The target was Lrub_2460, a UPF0125 family protein from Legionella, and the binder was a 117-residue nanobody directed at a largely helical patch on its surface.

Target sequence: MLFVIGPRPCMVNVEIIYMDDAGGVFHKKLTLPSGASVGDAVSQSQLYIQYPETQQLPLGIFSKPVTTATRLREGDRIEVYRPLTIDPKQKRRERAKHAGGRNRQRG

Starting nanobody sequence: EVQLVESGGGLVQPGRSLTLSCAASGFTVRYTTMGWYRQAPGKQRELVAAIDSDDTNYADSVKGRFTISRDNAKNSIYLQMNSLRPEDTALYYCAAARLRGLARLYWGQGTQVTVSS

Folding the sequences together gives this model.
């Protein structure tokens, strides 16, 4: 029987998403060895190269906080969370971002 | 110990070519996401080119003129800069994204490129 019964995959497929506050989007799909961590994924992506400010931002998978040590599973989507702006008068601001990325910001 | 050492900068005339090198030690460039940045006097540092296992990316201002590449045997990355313009004058830095407890960027000290008549 069973075509679907086999050894565990040697690789996992994951993705990383970051939306900056100017409307830019970073989206990368990665294939990593089984046992790889969130830290492996973010460091092997271009996330930190294109958006250096993200080094200081928290990470999550499917709305749950994670750390760089968290192990990845097939289909995980790593999300980078930006701090919520709580100034009652405005929600959006242009910041001096822009350094080192396509549409940059604050960091 | 992670080190990134840039070389190959210099003074060149507009329209000429120059190749920058970044030799890495303490890690293997083969699986490491890396990039070239530049900073001109009075300006913010900007990404010039990036390379990972699968893809390369370039700033719009250098597309078609600059090429990033990797040589795993020499544990190095390169920036081939063609059709140089005075506005390419800057200090050029190599950077690597690595996981060492934390995922973070490591930087070289930079190599100066000056494009002038």
């Amino acid at each position: 029987m069973l075509f679907v019964i086999g050894p565990r995959p040697c690789m996992v497929n994951v993705e990383i998403i970051y939306m900056d506050d100017a409307g830019g989007v970073f989206h990368k799909k990665l294939t990593l060895p089984s046992g790889a961590s969130v830290g492996d994924a973010v460091s092997q992506s271009q996330l930190y190269i294109q958006y250096p400010e993200t080094q200081q931002l928290p990470l999550g998978i499917f709305s749950k906080p994670v750390t760089t040590a968290t192990r990845l599973r097939e289909g995980d989507r790593i999300e980078v969370y930006r701090p919520l702006t709580i100034d009652p008068k405005q929600k959006r601001r242009e910041r001096a971002k822009h350094a080192g990325g396509r549409n940059r910001q604050r960091g | 110990e992670v080190q990134l050492v840039e070389s190959g900068g210099g003074l060149v005339q507009p329209g000429r070519s120059l190749t920058l090198s970044c030799a890495a030690s303490g890690f293997t460039v083969r699986y490491t996401t890396m990039g070239w940045y530049r900073q001109a006097p009075g300006k913010q540092r900007e990404l010039v080119a990036a390379i990972d296992s699968d893809d390369t990316n370039y700033a719009d201002s250098v597309k078609g003129r600059f090429t990033i590449s990797r040589d795993n045997a020499k544990n190095s990355i390169y920036l081939q800069m063609n059709s140089l313009r005075p506005e390419d004058t800057a200090l050029y830095y190599c950077a690597a994204a690595r996981l060492r407890g934390l995922a973070r960027l490591y930087w070289g000290q930079g190599t100066q490129v000056t494009v002038s008549s």

Residues were numbered sequentially along each chain, not by an antibody scheme. The site comprised helical target residues between G39 and Q55, with K28 on a neighbouring strand. At the start, CDR1 lay against target Q44, S45 and Q46, CDR2 faced target K28 and Q46, the framework met target I49 and Q50, and CDR3 covered the surface around target S43 and Y48. All structures and effects on binding were computed, not measured, with each outcome reflecting how a structure prediction model rated the interface.

The first mutation, R104->I, replaced a CDR3 arginine that only grazed target Y48 and Q55. In predicted binding, the advantage went to the starting design, which remained the current lead. The variant could not be placed reliably on the target, and the arginine's marginal contacts did not explain the loss.

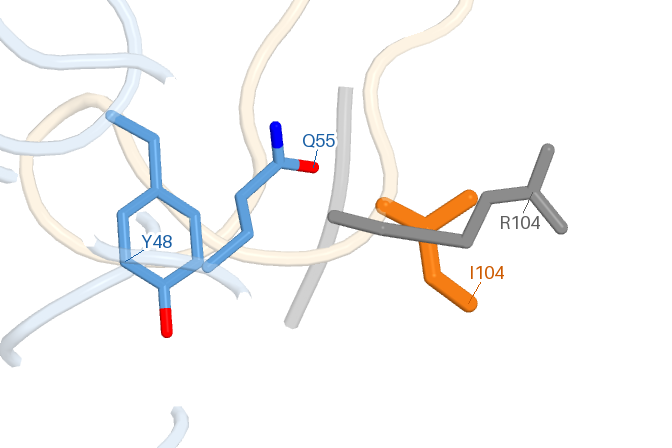
R104->I laid onto the earlier pose near target Y48 and Q55, with the old side chain gray, the new one orange and target residues blue. These views use one predicted model apiece and draw its polar contacts as dashes; the text counts only contacts that most of the models share.

A103->V enlarged a CDR3 alanine that rested on target Y48. Predicted recognition of the target was better, and the variant became the current lead. The valine kept that contact and also reached target G39, V42 and S43, suggesting that its two extra methyl groups filled space left open by alanine. Elsewhere, binder T33 and A97 exchanged packing on target Q44 and S43, respectively, for target I49, and binder Y37 gained contact with target P52.

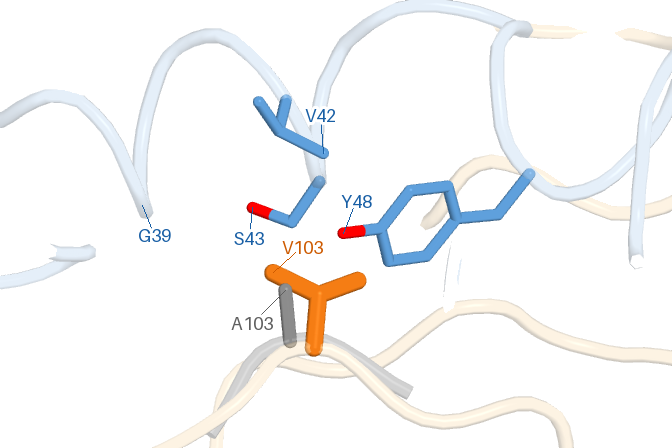
A103->V with target G39, V42, S43 and Y48.

L102->P, at a CDR3 leucine that brushed target T68, was combined with V103->A, which removed the valine lying against target G39, V42, S43 and Y48. The variant was predicted to perform far worse than the current lead, and no dependable pose emerged. Lost valine packing probably contributed. Because the starting design had docked with alanine at that position, the proline likely added a penalty by restricting the loop backbone.

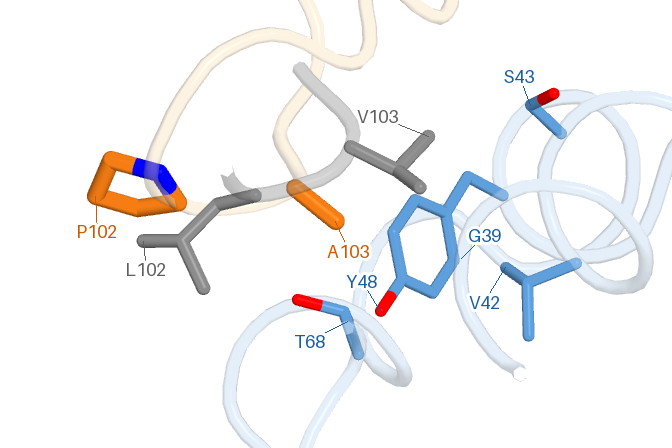
V103->A and L102->P with target G39, V42, S43, Y48 and T68.

D55->R reversed the charge of a CDR2 aspartate that formed a salt bridge with target K28 and a backbone hydrogen bond to target Q46. The computed comparison favored the current lead by a wide margin. The variant had no reliable pose, but a long, positively charged side chain could plausibly have repelled or crowded the target lysine.

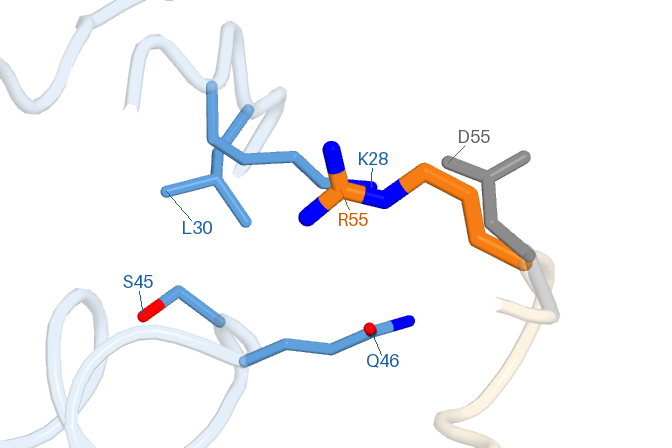
D55->R laid onto the earlier pose, with target K28, L30, S45 and Q46.

T33->A shortened a CDR1 threonine that hydrogen-bonded to the backbone of target S43, Q44 and S45 and lay against target S45, Q46 and I49. Modelled recognition was far better, and this variant became the current lead. The alanine still touched target S45 and Q46, and its own backbone now bonded to that of target S43. Binder Y37 lost its packing against target I49 and P52. The smaller side chain may have let the two main chains settle together, a fit apparently worth more than the threonine's hydrogen bonds.

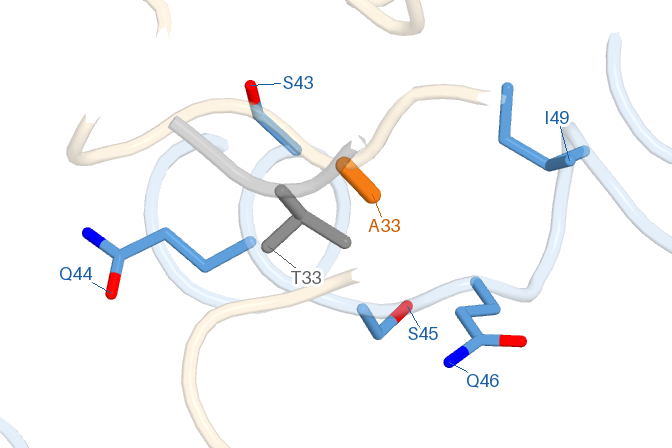
T33->A with target S43, Q44, S45, Q46 and I49.

A95->I added bulk at the base of CDR3, where alanine scarcely reached target I49. The variant was predicted to perform on par with the current lead and was not kept. The isoleucine found no stable target contact, while binder L105 lost its packing against target P52 and its backbone hydrogen bond to target Q55. The added hydrophobic surface seemed to go unused.

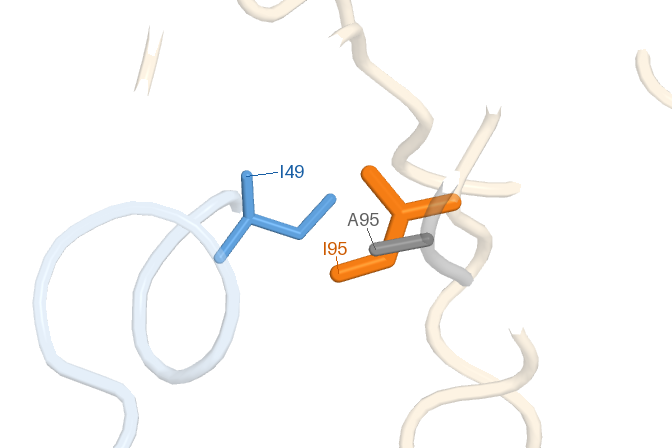
A95->I with target I49.

Y31->L exchanged a CDR1 tyrosine in glancing contact with target S43 and Q44. Predicted binding was a tie, leaving the current lead unchanged. The leucine settled against target Q44, but nonpolar contact with a polar glutamine probably offered little.

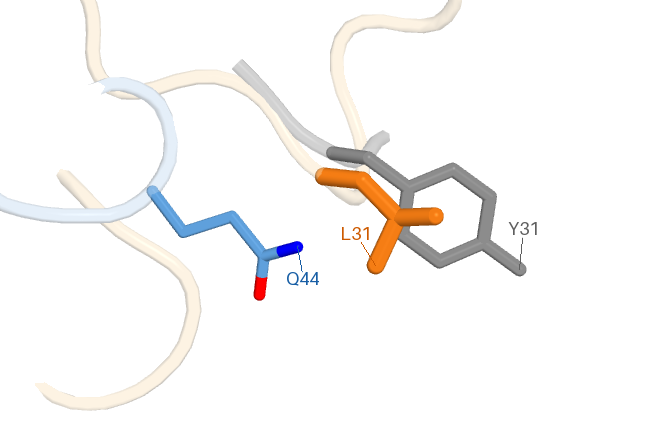
Y31->L with target Q44.

G101->A added a methyl group to a CDR3 glycine whose backbone hydrogen-bonded to target T68. Computed recognition was intact but no better, so glycine was retained. The bond persisted, as might be expected of an interaction that needed no side chain.

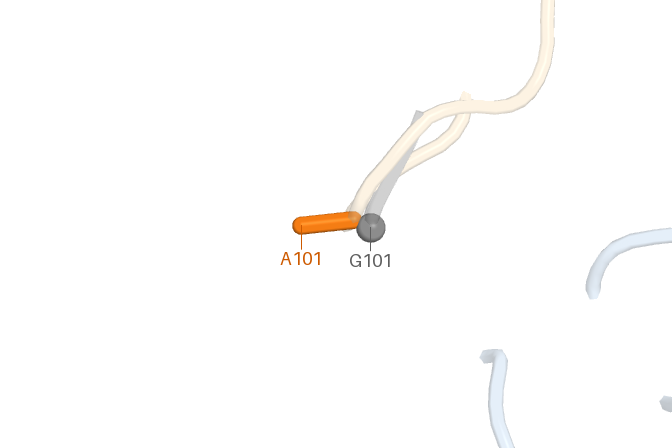
G101->A, with no target residue close enough to be drawn.

Y31->S and A33->L were made together in CDR1. The tyrosine had skimmed target S43 and Q44, whereas the alanine sat against target S45 and Q46 and shared a backbone hydrogen bond with target S43. In the prediction, the variant performed far worse than the current lead and could not be docked with confidence. The mutations were not separated here, but a leucine wedged between closely approaching main chains was the likelier cause.

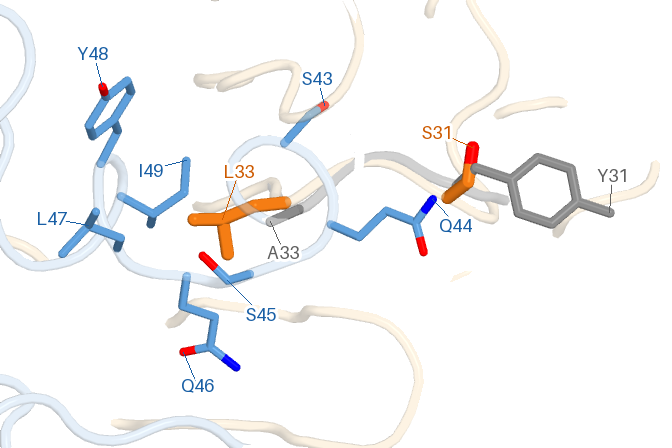
A33->L and Y31->S laid onto the earlier pose, with target residues S43 through I49.

D55->E lengthened the acidic CDR2 side chain paired with target K28. Neither the variant nor the current lead had a predicted advantage, and aspartate stayed. Glutamate preserved both the salt bridge and the backbone bond to target Q46, suggesting room for an extra methylene group.

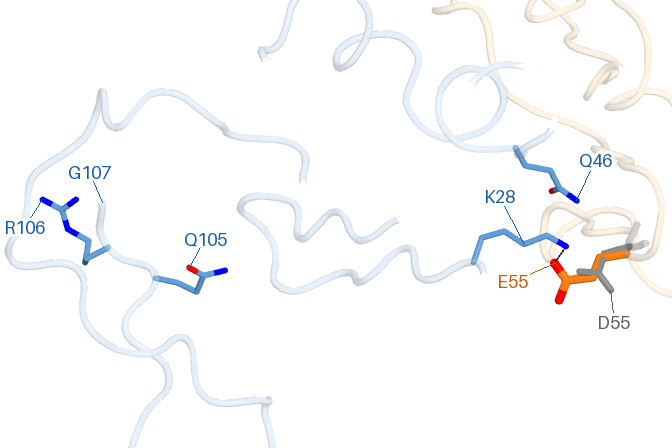
D55->E with target K28, Q46, Q105, R106 and G107.

L99->H put a polar ring in place of a CDR3 leucine that covered target G39 and D40. Recognition was predicted to be essentially unchanged, and the mutation was not adopted. Histidine stayed against target G39 and hydrogen-bonded to both the backbone and side chain of target D40. These bonds may only have repaid the cost of stripping water from the polar groups.

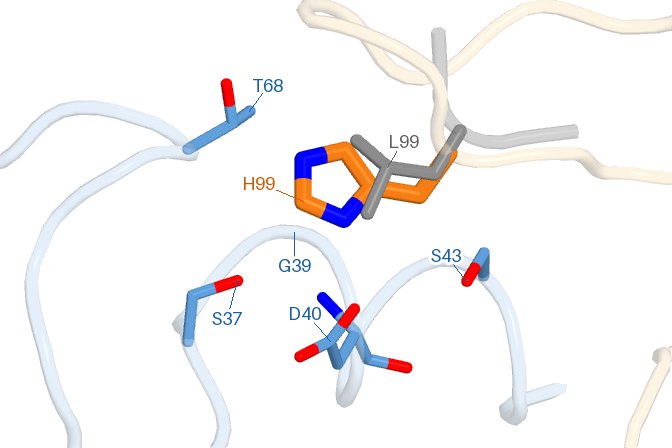
L99->H with target S37, G39, D40, S43 and T68.

I51->A in CDR2 was paired with R98->V in CDR3, replacing residues that lightly touched target Q46 and S43, respectively. The variant was predicted to perform better than the current lead and replaced it, carrying both mutations forward. The new residues remained just as peripheral, although binder A50 gained contact with target I49. A small adjustment of the loops was possible, but the direct contacts did not explain the gain, and neither mutation could be credited alone.

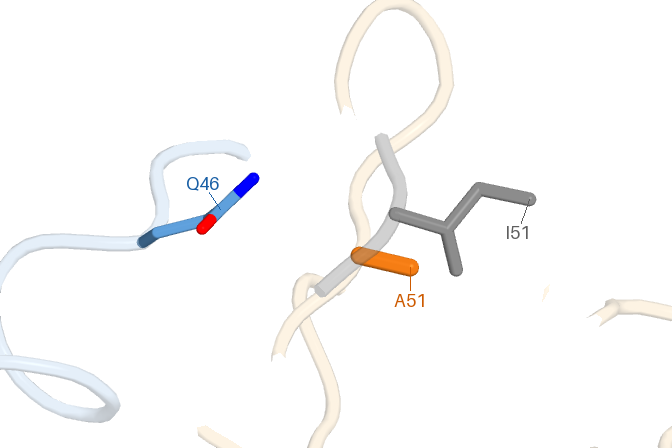
I51->A with target Q46.

D55->A removed the CDR2 carboxylate that bridged to target K28. The computed result was a tie, and the current lead stood. The salt bridge disappeared while the backbone bond to target Q46 survived. This charge pair therefore appeared dispensable, perhaps because binder D52 and D54 could also engage the lysine.

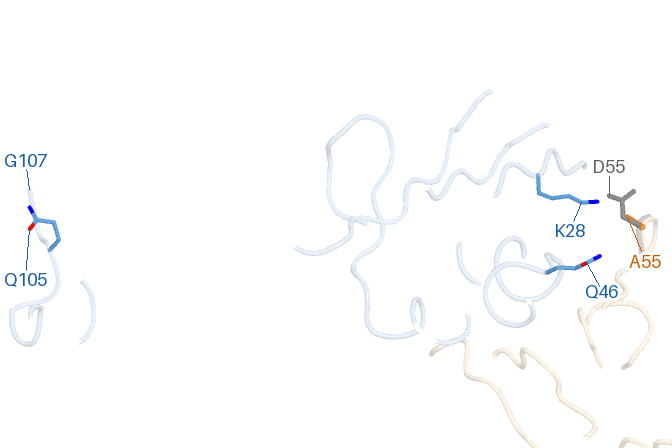
D55->A with target K28, Q46, Q105 and G107.

A95->W and A97->T enlarged two CDR3 alanines, the first just within reach of target I49 and the second bonded through its backbone to target S43. Predicted recognition was far poorer than for the current lead, with no trustworthy pose. The large indole, the branched threonine or both may have disturbed the loop or kept it from approaching the helical surface.

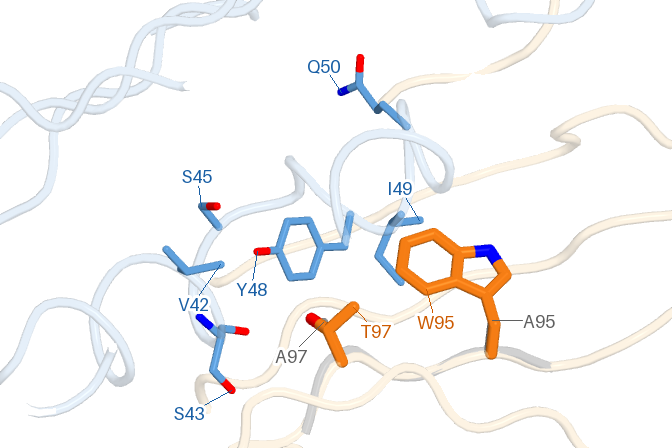
A97->T and A95->W laid onto the earlier pose, with target V42, S43, S45, Y48, I49 and Q50.

D55->H substituted an imidazole for the CDR2 acid facing target K28. The variant's modelled performance matched that of the current lead, which was retained. Histidine hydrogen-bonded to the lysine and kept the backbone bond to target Q46. Tolerance of glutamate, alanine and mostly neutral histidine suggested that arginine had suffered from its positive charge or length, not simply from losing the salt bridge.

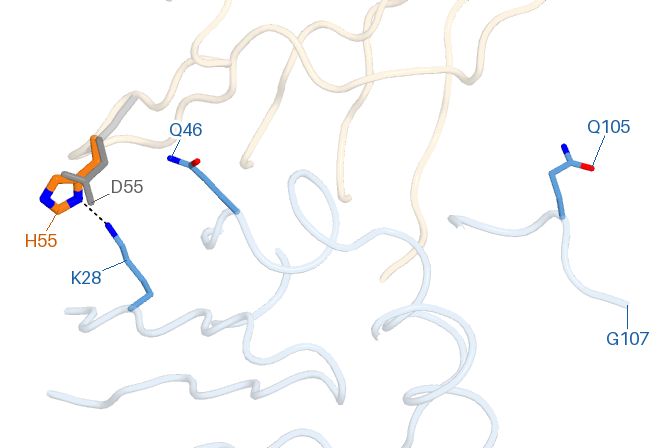
D55->H with target K28, Q46, Q105 and G107.

Y31->S and Y58->L replaced two tyrosines, the first now resting on target Q44 and the second, in CDR2, grazing target A99. Predicted binding was level with the current lead, and neither mutation was kept. Serine maintained contact with target Q44, leucine made no lasting target contact, and binder R104 gained a hydrogen bond to the backbone of target Q55. Neither ring seemed essential, which also pointed to A33->L as the source of the earlier loss in CDR1.

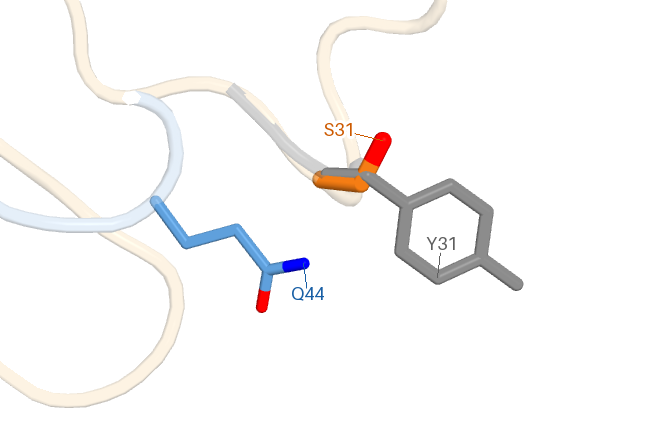
Y31->S with target Q44.

The best design overall carried T33->A, I51->A, R98->V and A103->V. It was predicted to bind far better than the starting nanobody, with a confidently modelled interface.

Final nanobody sequence: EVQLVESGGGLVQPGRSLTLSCAASGFTVRYTAMGWYRQAPGKQRELVAAADSDDTNYADSVKGRFTISRDNAKNSIYLQMNSLRPEDTALYYCAAAVLRGLVRLYWGQGTQVTVSS

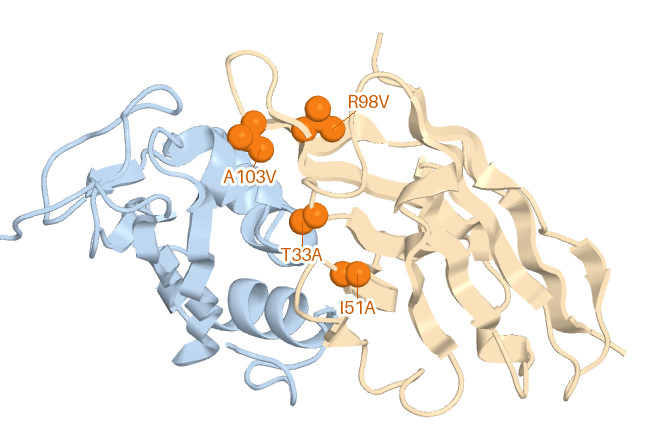
The whole final complex, with the target pale blue, the binder pale orange and side chains that differ from the start as orange spheres.

Taken together, the predictions favored a binder that fitted closely against the target's helical patch. They preferred alanine at binder position 33, whose backbone bonded to target S43 as did that of binder A97, and a compact hydrophobic valine at binder position 103 against target G39, V42, S43 and Y48. Binder Y37, L47, A50 and L105 covered the surface around target I49, and binder D52 and N57 hydrogen-bonded to target Q46, although none of these was varied. An acidic CDR2 complemented target K28, with neutral residues also accepted at binder position 55. Smaller residues at binder positions 51 and 98 were favored as a pair, while positions 31, 99 and 101 tolerated the replacements tried. On the binder, the predictions argued against arginine at 55, isoleucine at 104 and joint enlargement of 95 and 97, and probably against bulk at 33 and proline at 102.